Designing a small helical binder for a CHAP domain

How can a small helical protein hold on to a surface made mostly of loops? The site on this target, a CHAP domain-containing protein from Bacillota, mixes small residues and exposed backbone with aromatic rings and a few acidic groups. A binder has to cover its nonpolar patches without burying polar groups unpaired.

Target sequence: MFESINNGISTPSTATPSSSSNNSSGYIIPSTHYGTNPGTYVAATCTFYVKSVMGSRVGDYWGNAEDWAASASADGFTVDNNPVAGSTIAVFGPNVRGGSYGHVAVVESVNKAAGTMVIGEAIDLGNGYFNTTSTVKISDANYGFIHV

Starting binder, 93 residues: NKEKLREALKELEEIYEKLKNASEEEREKYFNEAMEIFEKYKDFDKAFKNAYDYFKRMYEEAGDDEEKKKVLYEIEVLTAEVLIFYLKEKLAQ

Modelled complex:
């Protein structure tokens, strides 16, 4: 039996952002985006998840995940190879992570010495999209990082 | 064109209730009815085009995978809910 598609993570699903000032150097996750414009992104997908987390910092019409680096650059956002926790979106090209339309995720923490990062994402783990966190190689984000 | 947005919203609200309340036997029927609505408005609004293109592709890729189709049904229910919210936001502008 599959879990609810909208939020398939079965453990600490409270990626609910606190407007808490205690997390001044860390990642801040909004509690919910249903009271804000969800953009044109399909529910439960990686683009919808990142839009839900980042809100108005993400454009409404950036397209498929593989297009986000180019779309964000056209909108004047810096795109480079430098992940920054809490303020960057990792962009994965087709068939690197997710599927043939690419993948996007929020960078939650960075371990430059190990060459890894922790990302927050919605990803299909074989039975539907799940909101989860994962540790991946920084280099897997081969389309770079959008600074929002 | 707010009139077309209101028309789309009405159709989405109607299909959303059907999708939520569908018996297992009704799911394929209402899935297809929702797809017709997405197709009807796909050239008018990008969110409808994205939904139409996504579900068409994913349903084709699922093939005979009934577990994947059940997941796609649940994503479509959620998508209808999100599109309703999206249209209400646009109409409030």
């Amino acid at each position: 039996m599959f879990e609810s598609i909208n939020n398939g993570i079965s453990t600490p699903s409270t990626a609910t952002p606190s407007s808490s000032s205690n997390n001044s150097s860390g990642y801040i996750i909004p509690s919910t985006h249903y009271g804000t414009n969800p953009g044109t992104y399909v529910a439960a997908t990686c683009t919808f998840y990142v839009k839900s987390v980042m809100g108005s910092r993400v454009g409404d019409y950036w397209g498929n995940a593989e297009d986000w680096a180019a779309s964000a650059s056209a909108d004047g956002f810096t795109v480079d190879n430098n992940p920054v926790a809490g303020s960057t979106i990792a962009v994965f090209g087709p068939n690197v992570r997710g599927g043939s339309y690419g993948h996007v995720a929020v960078v939650e923490s960075v371990n430059k010495a190990a060459g890894t990062m922790v990302i927050g994402e919605a990803i299909d783990l074989g039975n539907g999209y799940f909101n989860t966190t994962s540790t991946v190689k920084i280099s897997d984000a081969n389309y770079g990082f959008i600074h929002v | 064109n707010k009139e077309k947005l209101r028309e789309a919203l009405k159709e989405l609200e109607e299909i959303y209730e059907k999708l939520k309340n569908a018996s297992e036997e009704e799911r394929e029927k209402y899935f297809n009815e929702a797809m017709e609505i997405f197709e009807k408005y796909k050239d008018f609004d990008k969110a409808f085009k994205n939904a139409y293109d996504y579900f068409k592709r994913m349903y084709e890729e699922a093939g005979d995978d009934e577990e994947k189709k059940k997941v796609l049904y649940e994503i479509e229910v959620l998508t209808a809910e999100v599109l309703i919210f999206y249209l209400k936001e646009k109409l409030a502008q």

All structures and outcomes here are computed, and none is confirmed by experiment.

At the start, the binder's third helix lies against target T40, V42, Y61 and Y101, while its fourth runs from target D124 and N127 to P38 and G39. Each variant is made from, and compared with, the working design, meaning the best so far. Mutations are discarded unless described as kept.

Is binding predicted to be tighter or looser after A47S and E74K?

Result: Far looser, with no reliable bound arrangement. Binder A47 originally rests against target T40, and binder E74 grazes target F2. Serine adds polarity at a packing contact and lysine reverses a charge, so either could be responsible.

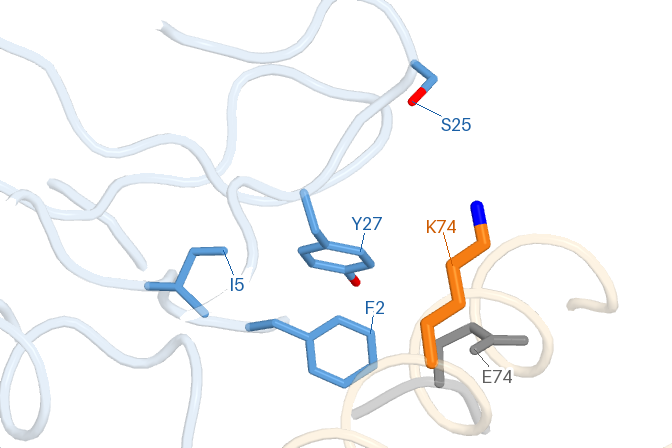
E74K is shown with the old side chain in gray, the new one in orange, and target F2, I5, S25 and Y27 in blue. The close-ups each come from a single predicted structure, whose polar contacts are dashed; some don't hold up in repeat predictions, and the text doesn't count them.

Do E67M and V71Y compromise predicted binding?

Result: No, the variant roughly matches the working design. Binder position 67 has no lasting contact either way, and tyrosine at 71 meets target N127 and G128 just as valine does. There seems to be room for a ring, although binder F85 loses contact with target Y34 and G35.

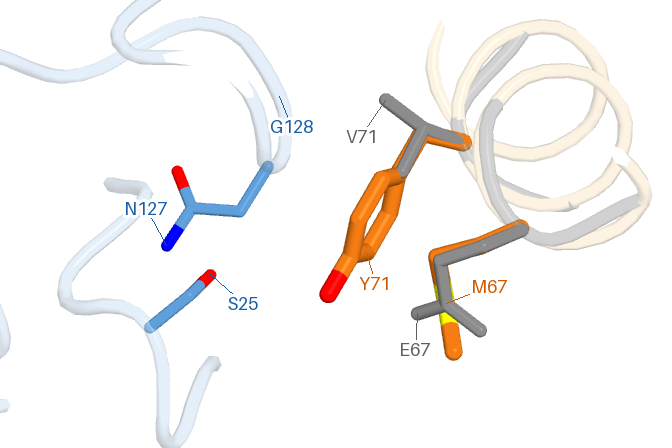
V71Y and E67M are shown with target S25, N127 and G128.

Are E67I and Y86T expected to enhance or reduce affinity?

Result: They are expected to enhance it, and both are kept. Binder Y86 lies against target G39, whereas the smaller threonine meets target P38. Binder position 67 still lacks a steady partner. The binder shifts, its R57 gaining a hydrogen bond to target S100 and its K68 losing a salt bridge to target D124. This resettling may explain the gain, which belongs to the pair.

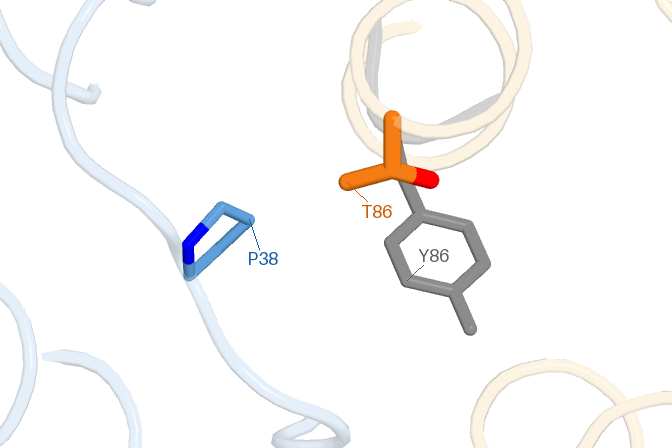
Y86T is shown with target P38.

Is the K68M, V82M variant predicted to bind less or more avidly than the working design?

Result: Far less avidly, and its placement becomes uncertain. Binder K68 now has no steady contact, but V82 nestles against target P38 and F48. A longer methionine may overfill that nonpolar spot, making it the likelier cause.

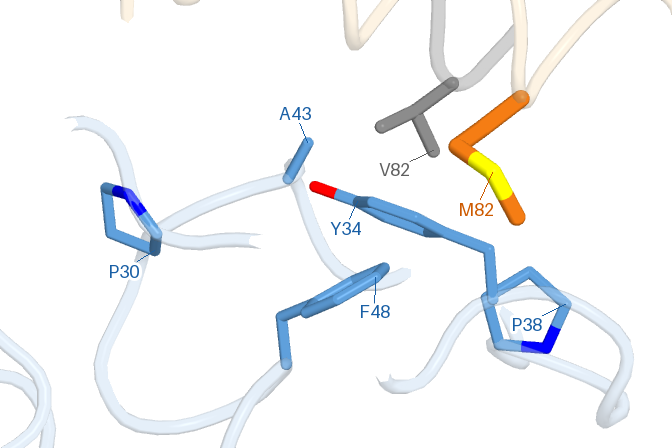
V82M is shown with target P30, Y34, P38, A43 and F48.

In terms of modelled binding, is R57K with K68E an improvement or a regression?

Result: A regression. Lysine at binder position 57 preserves arginine's hydrogen bond to target S100 and its contact with target Y101. Previously free, binder position 68 now brings a negative charge near target D124. Repulsion is a plausible cause, although the binder also moves, bringing its L78 against target I29.

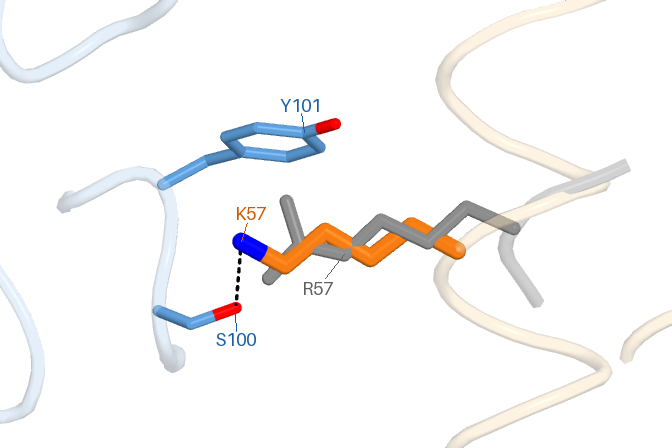
R57K is shown with target S100 and Y101.

Should we expect tighter or looser binding after F55E and V71S?

Result: Far looser, with no convincing complex predicted. In the working design, binder F55 covers target V42 and binder V71 brushes target N127. Both mutations remove nonpolar surface, and placing a carboxylate against valine is probably the costlier change.

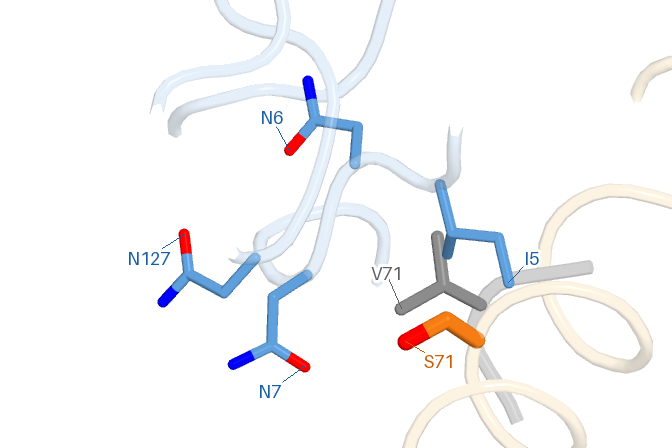
V71S is shown with target I5, N6, N7 and N127.

Do E74I and E81M compromise computed binding?

Result: Yes, severely, leaving no dependable docking position. Binder E74 has no steady partner, but E81 lies against target Y34 and hydrogen-bonds to it. Methionine is a poor substitute for a carboxylate in such a bond, which may account for the loss.

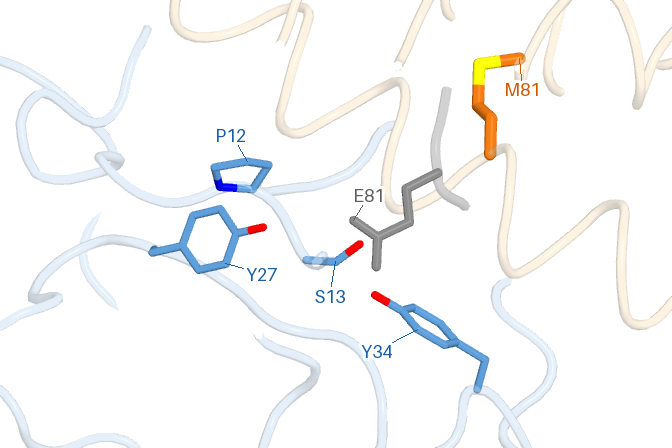
E81M is shown with target P12, S13, Y27 and Y34.

Are N50L and E81Y expected to enhance or reduce affinity?

Result: They are expected to reduce it greatly, and the bound arrangement is unresolved. Binder N50 hydrogen-bonds to both the backbone and side chain of target T40, which leucine cannot do. Tyrosine also puts a bulky ring where binder E81 meets target Y34. Disturbing either polar contact could be enough.

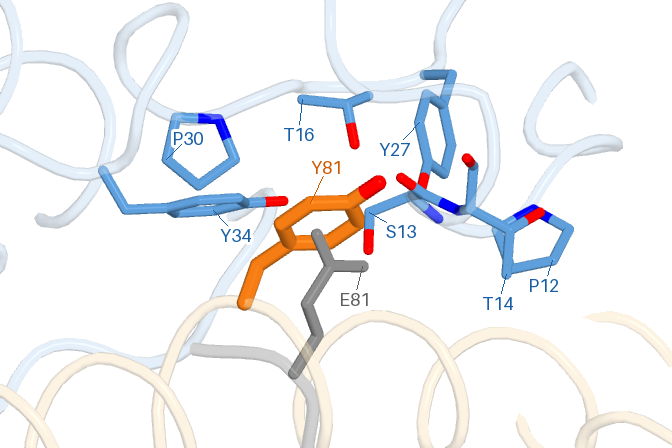
E81Y is shown with target residues including Y27, P30 and Y34.

Is the R57A, L78R variant predicted to bind less or more avidly?

Result: Far less avidly, with no trustworthy placement. Alanine removes the binder side chain that reaches target S100 and Y101. Binder L78 only skims target A43, but arginine there may push bulk and charge into a largely nonpolar area. The two effects cannot be separated.

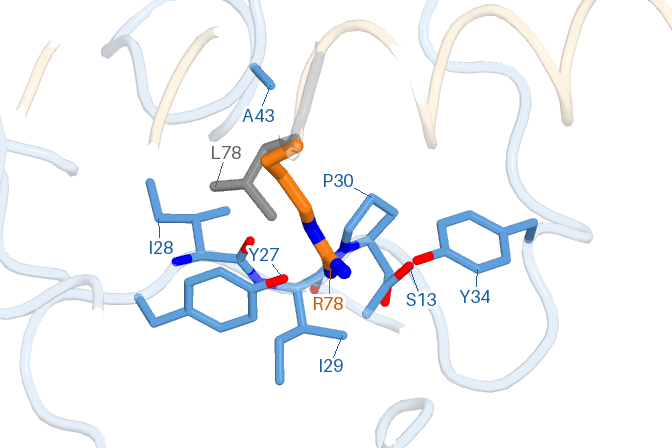
L78R is shown with target residues including Y27, I29, Y34 and A43.

For predicted binding, is V77A with L78H an improvement or a regression?

Result: A large regression, again without a well-defined complex. Binder V77 has no steady target contact, so suspicion falls on replacing L78 beside target A43. Both polar replacements at 78 fare badly, suggesting a preference for leucine's shape or nonpolar character, though neither is tested alone.

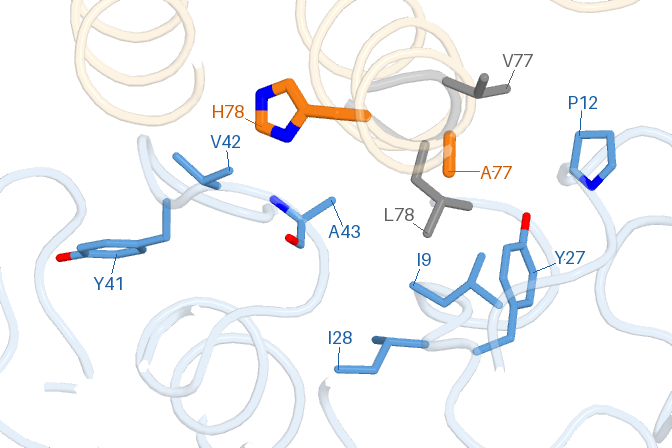
L78H and V77A are shown with target residues including Y27, Y41, V42 and A43.

Is modelled binding tighter or looser after K46M and T86F?

Result: Tighter, and both mutations are kept. Methionine retains lysine's contacts with target T40 and Y61 without the charge. Where binder T86 meets only target P38, phenylalanine spreads across P38, G39, T40, D60 and Y61. The binder shifts, its D45 and K90 gaining hydrogen bonds to target Y61 while its R57 loses the bond to target S100. Broader packing probably helps, but the starting tyrosine at 86 lacks this reach, so the absent hydroxyl or the accompanying changes may matter too.

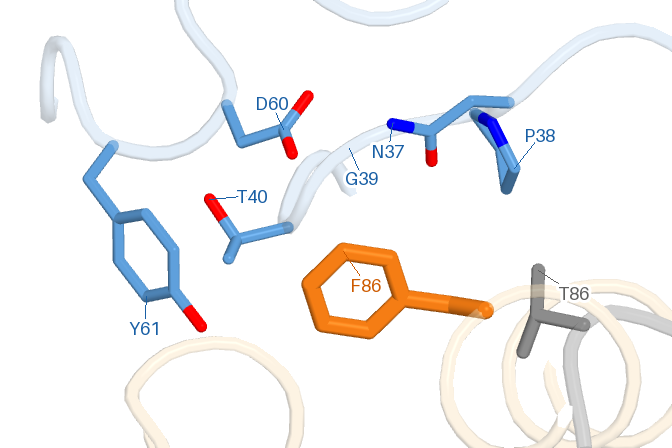
T86F is shown with target N37, P38, G39, T40, D60 and Y61.

Do E13V and R57M compromise predicted binding relative to the working design?

Result: Yes, greatly. Binder position 13, on the first helix, has no steady target contact in either form. Binder R57 lies against target Y101, whereas methionine meets target Y129 in a shifted complex. Arginine and lysine both maintain the Y101 contact, suggesting that a long, positive side chain suits that ring.

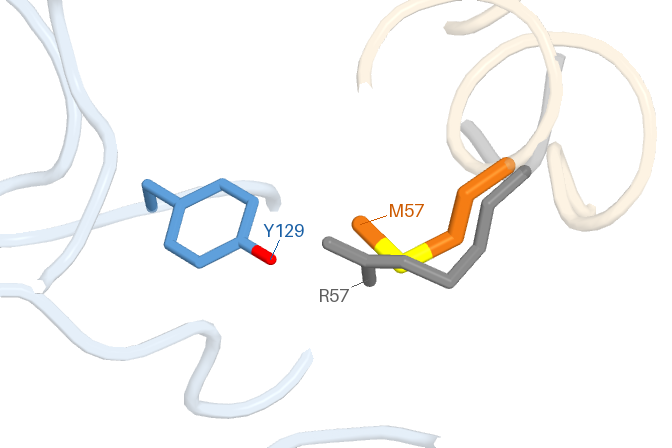
R57M is shown with target Y129.

Are D45R and M46V expected to enhance or reduce affinity?

Result: They are expected to reduce it sharply, and no clear binding mode emerges. Binder D45, in a loop, hydrogen-bonds to target Y61, and binder M46 rests on target T40 and Y61. Arginine changes both charge and reach, while valine may be too short to span those partners.

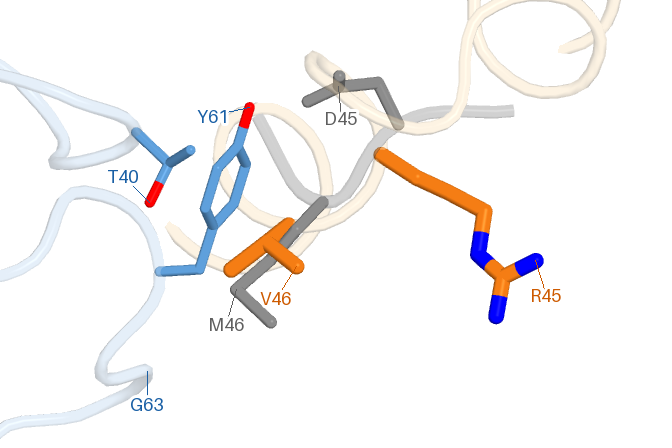
M46V and D45R are shown with target T40, Y61 and G63.

Is the A47N, I84Y variant predicted to bind less or more avidly?

Result: Far less avidly, with its position in doubt. Binder I84 has no lasting target contact, while A47 sits against target T40. Like the earlier serine, asparagine is larger and more polar than alanine. This hints at a snug fit, although each comes with a second mutation.

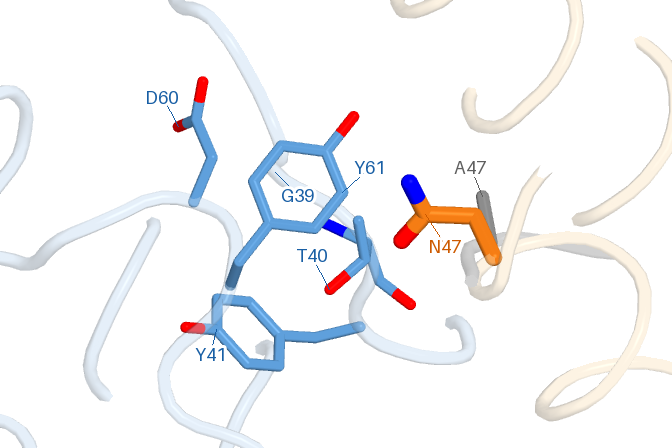
A47N is shown with target G39, T40, Y41, D60 and Y61.

In terms of computed binding, is D45R with K68I an improvement or a regression?

Result: A large regression, with no credible docked structure. Binder K68 merely brushes target G126, whereas D45 bonds to target Y61. A second poor outcome involving D45R strengthens, without proving, the inference that this short hydrogen-bond acceptor matters.

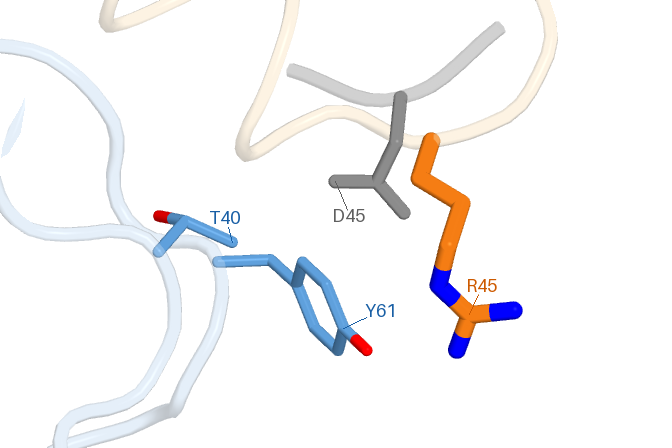
D45R is shown with target T40 and Y61.

Is binding predicted to be tighter or looser after M58K and K90L?

Result: Tighter, and both are kept. Binder M58 scarcely reaches target D124, but lysine forms a salt bridge with it, giving that acid a positive partner again. Leucine at binder position 90 gives up a hydrogen bond to target Y61 and retains only a glancing contact. The salt bridge is the likelier source of the gain, though it is not isolated.

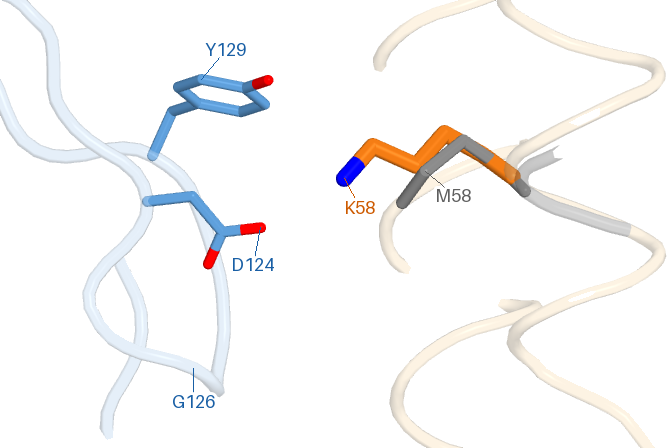
M58K is shown with target D124, G126 and Y129.

Do F85I and L90K compromise modelled binding?

Result: No, the variant is about level, and neither mutation is kept. Binder F85 covers target G35, T36 and P38, while isoleucine meets target Y34 and P38. Binder K90 recovers its hydrogen bond to target Y61, and binder V82 gains contact with target Y34. Both positions may be tolerant, or the changes may cancel.

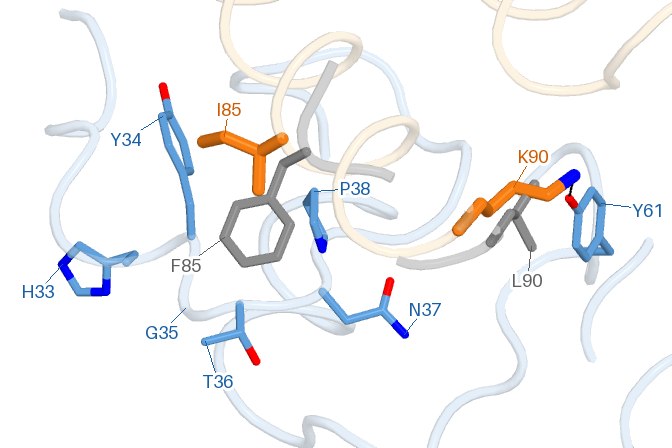
F85I and L90K are shown with target residues including Y34, G35, T36, P38 and Y61.

The best design overall carries K46M, M58K, E67I, Y86F (by way of threonine) and K90L. It is predicted to bind far better than the start, with a confidently modelled interface.

Final sequence: NKEKLREALKELEEIYEKLKNASEEEREKYFNEAMEIFEKYKDFDMAFKNAYDYFKRKYEEAGDDEIKKKVLYEIEVLTAEVLIFFLKELLAQ

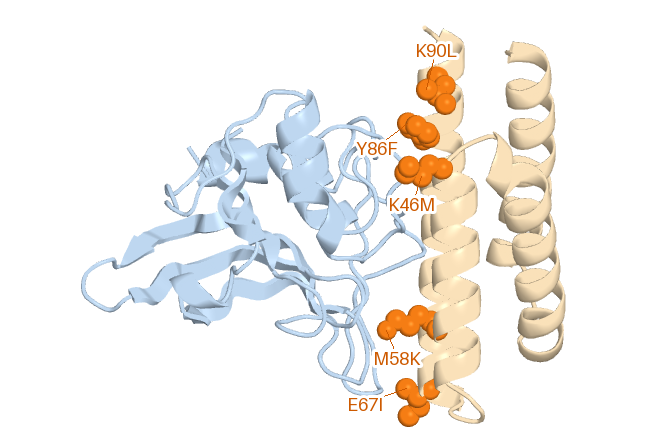
The final complex is shown with the target in pale blue, the binder in pale orange, and side chains that differ from the start as orange spheres.

What, then, does this target want? The predictions favor nonpolar packing over its loop from P38 to T45. Binder M46 and a small A47 meet target T40, aromatic binder Y54 and F55 cover target V42, and binder I75 meets target A44. Around target P38, the binder supplies a compact V82, a broad F86 and a hydrophobic residue at 85. Binder I67 and V71 finish against target Y27.

They also favor well-placed polar partners: binder N50 for the backbone of target T40, binder T79 for the backbone of target A43, binder D45 for target Y61, binder R57 for target Y101, and a positive binder K58 for target D124.

Because mutations come in pairs, the cautions remain inferences. The predictions disfavor negative charge near target D124, polar or charged replacements at binder positions 55 and 78, larger side chains at 47 and 82, and giving up the polar groups of binder D45, N50, R57 or E81.